# Mutating a nanobody against a Nectriaceae NTPase N-terminal domain protein

The target was the NACHT-NTPase and P-loop NTPases N-terminal domain-containing protein from Nectriaceae.

Target sequence: MSVGVGVGDFIKILELVTQARKRFVDAPSQYNGISNDLRNFSNIVQDIDVLLSGCEPGPEQRANLQSIRDDSSSLLSDLLERLDKDREIGVRSTSTTQCVKKAWKRFNWGLDDVQDFRSRISLNLALLNTIEGQLSRY

Starting nanobody, numbered sequentially along the chain: QVQLVESGGGLVQSGDSLRLSCTASGRISDVVIAGWYRQAPGKRRELVADIYSNGDTDYADSVKGRFTISRDNTKDTVYLQMNSLKPEDTAVYYCNAIYESSDPNYWGKGTQVTVSS

All structures and binding outcomes here were computed, not measured.

## Round 1: Y52F

Y52F removed the hydroxyl from a CDR2 tyrosine that rested against target V25. Predicted binding improved, and the mutation was kept. F52 still lay against V25, suggesting that the ring was what this nonpolar contact needed. The contacts alone did not explain the gain.

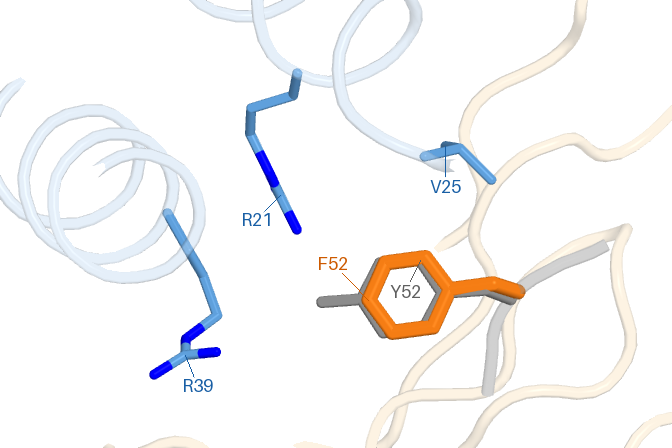
Y52F near target R21, V25 and R39, with the old side chain gray, the new one orange and target residues blue. In every panel, a dashed line is a polar contact in that particular model; the text goes by what most predictions agree on, which may be fewer bonds.

## Round 2: N105Q

N105Q lengthened a CDR3 amide that only grazed target L14, T18, R21, S42 and Q46. It produced far weaker predicted binding than the best design so far and was dropped. No reliable pose emerged, so there were no new contacts to explain the loss.

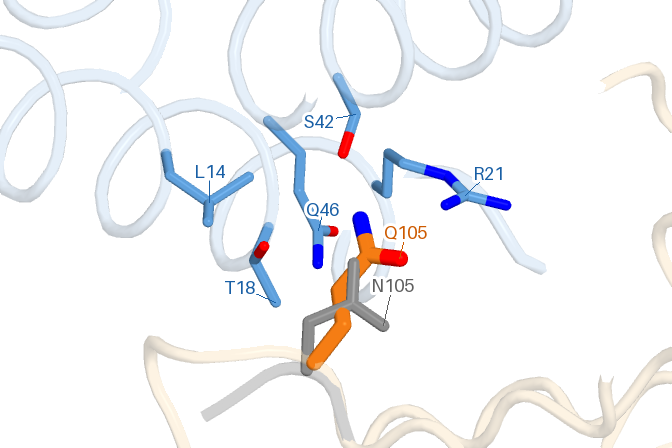
N105Q overlaid on the earlier pose, with target L14, T18, R21, S42 and Q46.

## Round 3: I28L

I28L shifted the branch point of a CDR1 side chain with no consistent target contact. It was predicted to be roughly neutral and was not kept. Leucine made no lasting contact either, which probably explains the indifference.

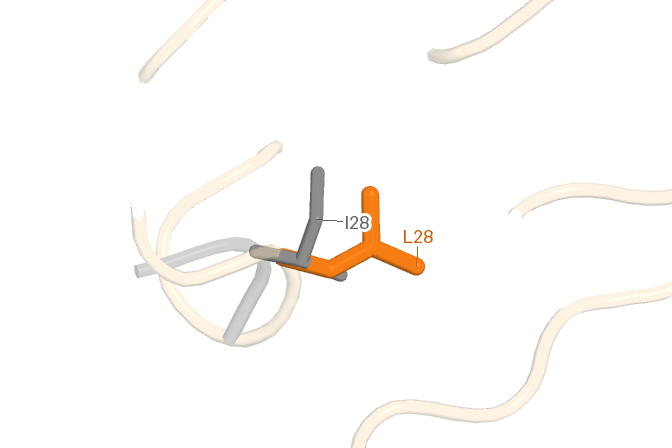
I28L, with no target residue close enough to draw.

## Round 4: N54G

N54G removed a CDR2 side chain that hydrogen-bonded to target D26 and the backbone of target V25. Modelled binding fell sharply, so N54 stayed. The variant had no dependable pose. Glycine probably cost both bonds and may also have loosened the loop.

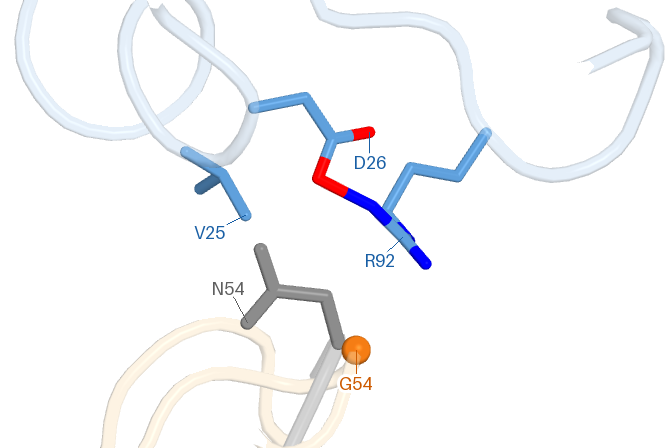
N54G beside target V25, D26 and R92.

## Round 5: S53N

S53N put an amide in place of a CDR2 hydroxyl that hydrogen-bonded to target R92. The result was much weaker predicted binding, and serine was retained. The complex could not be modelled with confidence. Asparagine can also accept hydrogen bonds, so its size or geometry may have been the problem.

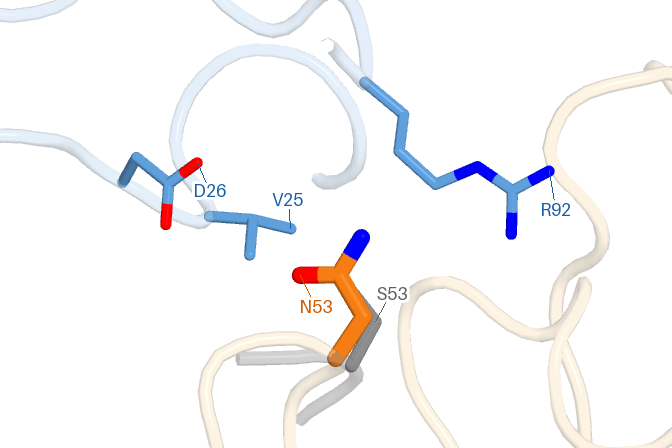
S53N beside target V25, D26 and R92.

## Round 6: S102I

S102I placed a branched, nonpolar side chain on a CDR3 residue whose backbone hydrogen-bonded to target K22. It was predicted to be highly detrimental and was discarded. No convincing pose was found. Isoleucine may have crowded the site or restricted the shape of the loop.

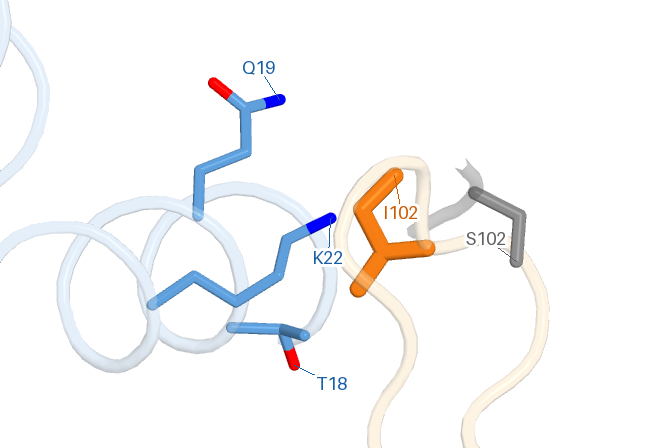
S102I overlaid on the earlier pose, with target T18, Q19 and K22.

## Round 7: D103Y

D103Y swapped a CDR3 aspartate that brushed target T18 for a large aromatic residue. Computed binding dropped steeply, and D103 stayed. With the pose uncertain, the cause was unclear, though the ring may have fitted poorly against this polar stretch of target helix.

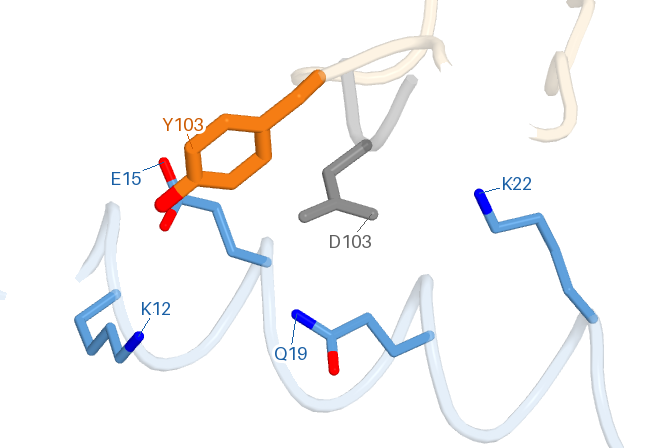
D103Y overlaid on the earlier pose, with target K12, E15, Q19 and K22.

## Round 8: D56R

D56R reversed the charge of a CDR2 residue that had no stable contact with the target. It gave tighter predicted binding and joined Y52F in the best design so far.

R56 hydrogen-bonded to the backbone of target V25. Elsewhere, binder R44 lost one hydrogen bond to target N129, and binder D58 lost its salt bridge to target R39. Arginine's reach and its ability to donate hydrogen bonds, which aspartate lacks, probably outweighed those losses.

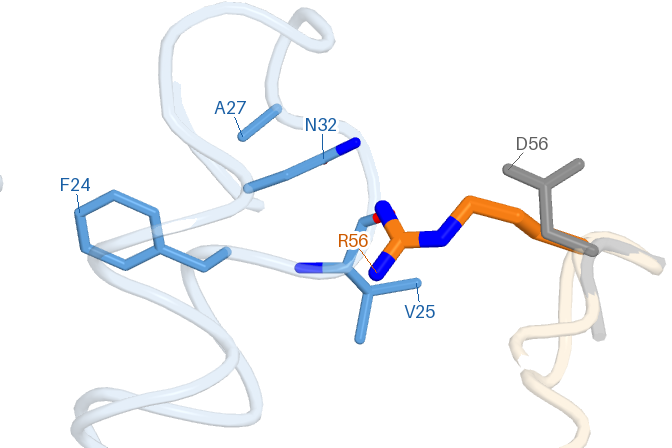
D56R near target F24, V25, A27 and N32.

## Round 9: N105Q

N105Q was tried again, now on the design carrying R56, in which N105 hydrogen-bonded to target S42. Applied to this binder, it was predicted to be beneficial and was carried forward.

Q105 kept the S42 bond, and both hydrogen-bonded to and pressed against target T18. Binder R45 gained a bond to the backbone of target N43, while binder R44 lost its bond to the backbone of target N129. The extra methylene apparently let the amide span T18 and S42. Only D56R distinguished this variant from that of round 2, so R56 may have settled the binder into a position where glutamine fitted.

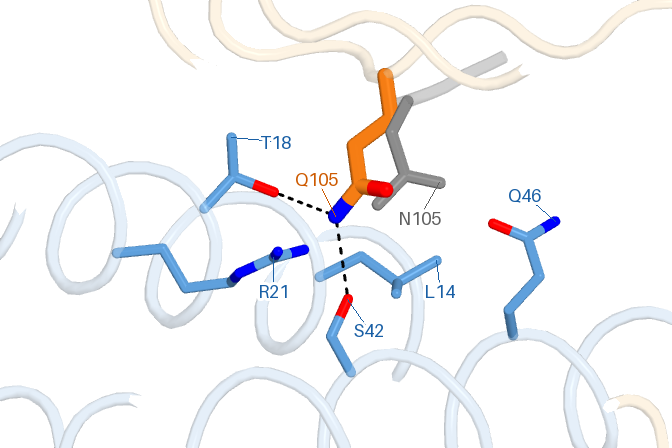
N105Q among target L14, T18, R21, S42 and Q46.

## Round 10: I33V

I33V trimmed one carbon from a CDR1 side chain nestled against target R21 and V25. Predicted binding was greatly reduced, and I33 stayed.

V33 only skimmed those two residues. Binder I98 picked up contact with R21, binder R44 regained its bond to the target N129 backbone, and binder R45 lost its bond to the target N43 backbone. Valine probably left a gap that these shifts could not make up for.

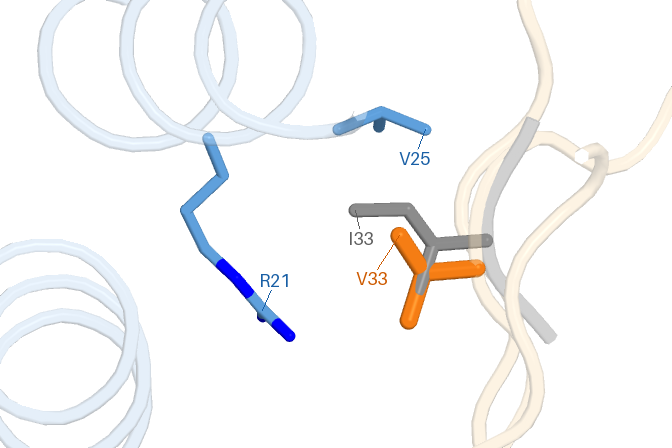
I33V beside target R21 and V25.

## Round 11: I98F

I98F introduced a ring where a CDR3 isoleucine sat against target T18 and K22. It produced far weaker modelled binding and was rejected. There was no trustworthy pose to inspect, but phenylalanine may have been too bulky and rigid for the space.

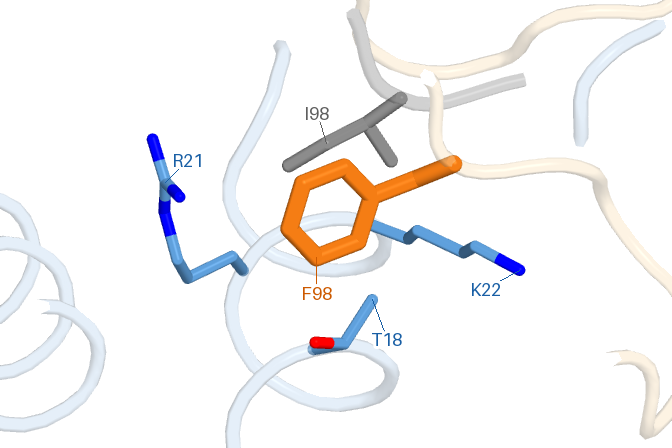
I98F beside target T18, R21 and K22.

## Round 12: R56S

R56S shortened the CDR2 arginine, which in the best design so far hydrogen-bonded to target N32. The mutation was predicted to be very harmful, so R56 remained. The variant lacked a well-defined pose. Serine can donate a hydrogen bond but was probably too short to reach the target.

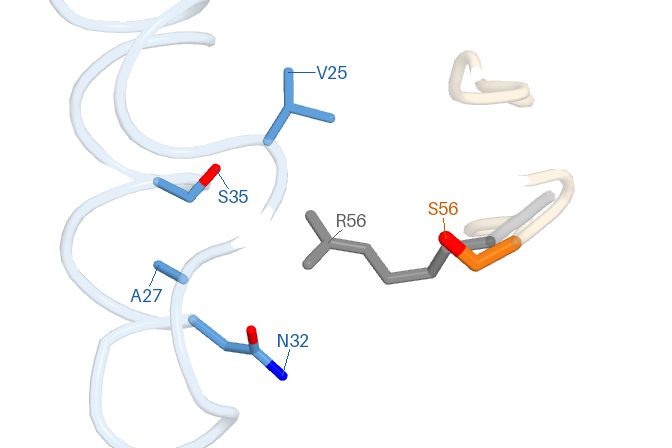
R56S overlaid on the earlier pose, with target V25, A27, N32 and S35.

## Round 13: R56L

R56L replaced the same arginine, the partner of target N32, with a nonpolar side chain. Computed binding fell heavily, and the mutation was dropped.

Again no reliable pose appeared. Leucine's side chain cannot hydrogen-bond, and bulk alone seemed insufficient. With Q105 present, aspartate, serine and leucine at position 56 had all fared badly, which suggests that arginine contributed more than the removal of a negative charge.

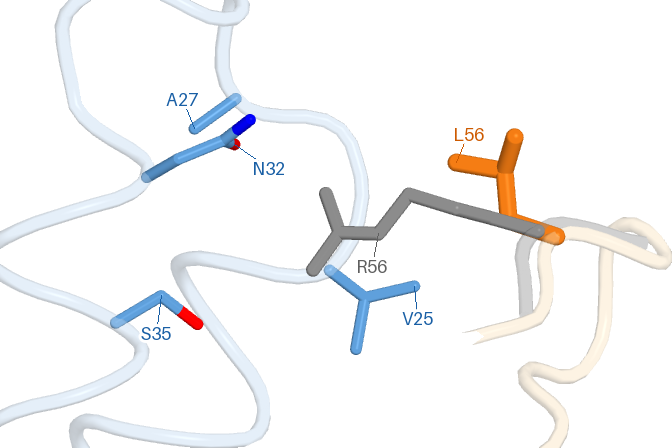
R56L overlaid on the earlier pose, with target V25, A27, N32 and S35.

## Round 14: S101K

S101K added a positive charge at a CDR3 position in faint contact with target K22. It left predicted binding essentially unaltered and was not adopted. K101 was just as marginal a contact, so its charge probably sat in solvent.

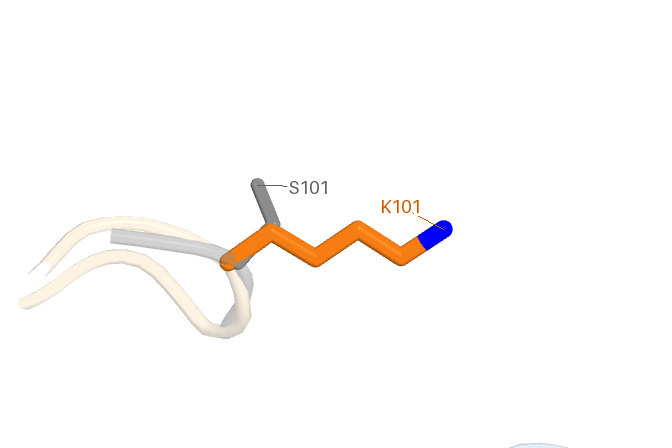
S101K, with no target residue near enough to show.

## Round 15: S102G

S102G removed the side chain of the CDR3 serine whose backbone bonded to target K22. It was predicted to be about neutral, and S102 stayed.

G102 had no persistent target contact. Binder R56 gained a bond to the target V25 backbone, binder R45 lost its bond to the target N43 backbone, and binder D103 no longer pressed against the like-charged target E15. These changes may have cancelled out. Alongside round 6, this hinted that position 102 needed smallness more than a hydroxyl, although the backgrounds differed.

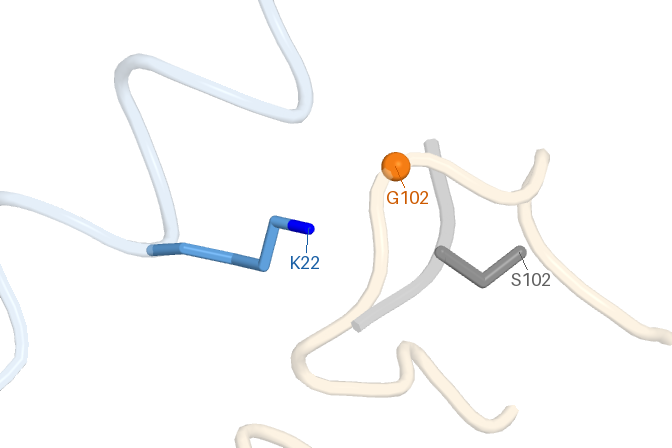
S102G beside target K22.

## Round 16: V32D

V32D put a carboxylate in place of a CDR1 valine that leaned on target K22. Modelled binding was severely reduced, and valine was retained. No credible pose formed. Although aspartate can pair with lysine, the valine probably covered the nonpolar stem of K22, where burying a charge would be costly.

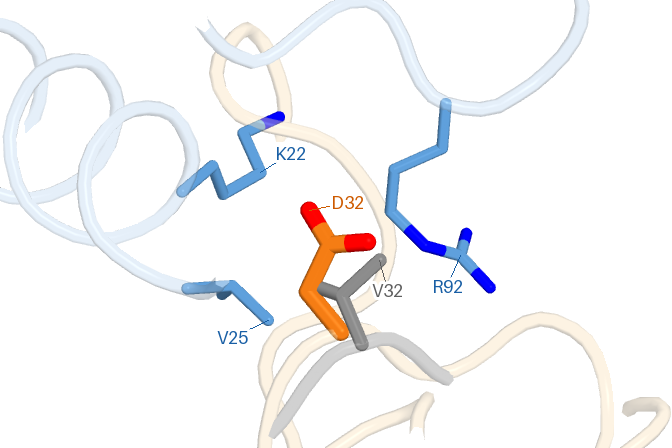
V32D overlaid on the earlier pose, with target K22, V25 and R92.

## Round 17: Y99R

Y99R replaced a CDR3 tyrosine whose backbone hydrogen-bonded to target K22. It produced weaker predicted binding and was not kept.

R99 preserved the backbone bond. Binder Y37 gained a hydrogen bond to target N43, and binder D58 regained its salt bridge to target R39. Binder R45 lost its bond to the N43 backbone, and binder D103 lost its contact with target E15. These mixed changes did not explain the decline, but the tyrosine ring may have supported the loop.

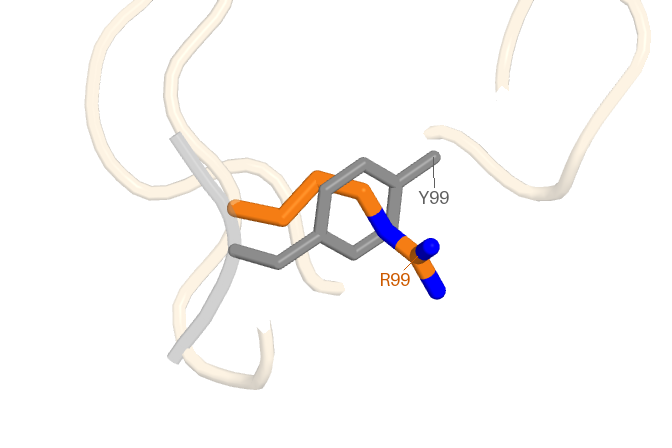
Y99R, with no target residue within drawing range.

## The final design and what the target favors

The best design overall was Y52F+D56R+N105Q. It was predicted to bind far better than the starting nanobody, with moderate confidence in the modelled interface.

Final sequence: QVQLVESGGGLVQSGDSLRLSCTASGRISDVVIAGWYRQAPGKRRELVADIFSNGRTDYADSVKGRFTISRDNTKDTVYLQMNSLKPEDTAVYYCNAIYESSDPQYWGKGTQVTVSS

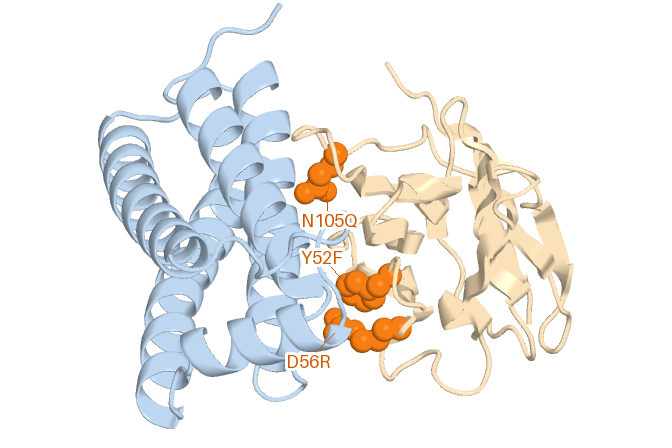
The final complex, with the target pale blue, the binder pale orange and the Y52F, D56R and N105Q side chains as orange spheres.

The predictions favored closely fitted nonpolar side chains over target T18, R21, K22 and V25, supplied by binder V32, I33, F52 and I98. Around them, they favored polar groups of suitable reach: binder S53 for target R92, N54 for target V25 and D26, R56 for target N32, and Q105 for target T18 and S42. Q105 helped only alongside R56.

The backbone of binder residues 99, 100 and 102 held target K22. In the binder framework, R44 and R45 formed salt bridges with target E132 and D47, while Y37, L47 and W107 met target N43, R39 and Q46, though none of these framework positions was tested.

The predictions argued against shrinking binder I33, N54 or R56, adding bulk at 53, 98, 102 or 103, and placing aspartate at 32 or arginine at 99. They also showed that a mutation's effect could reverse after a change in another loop.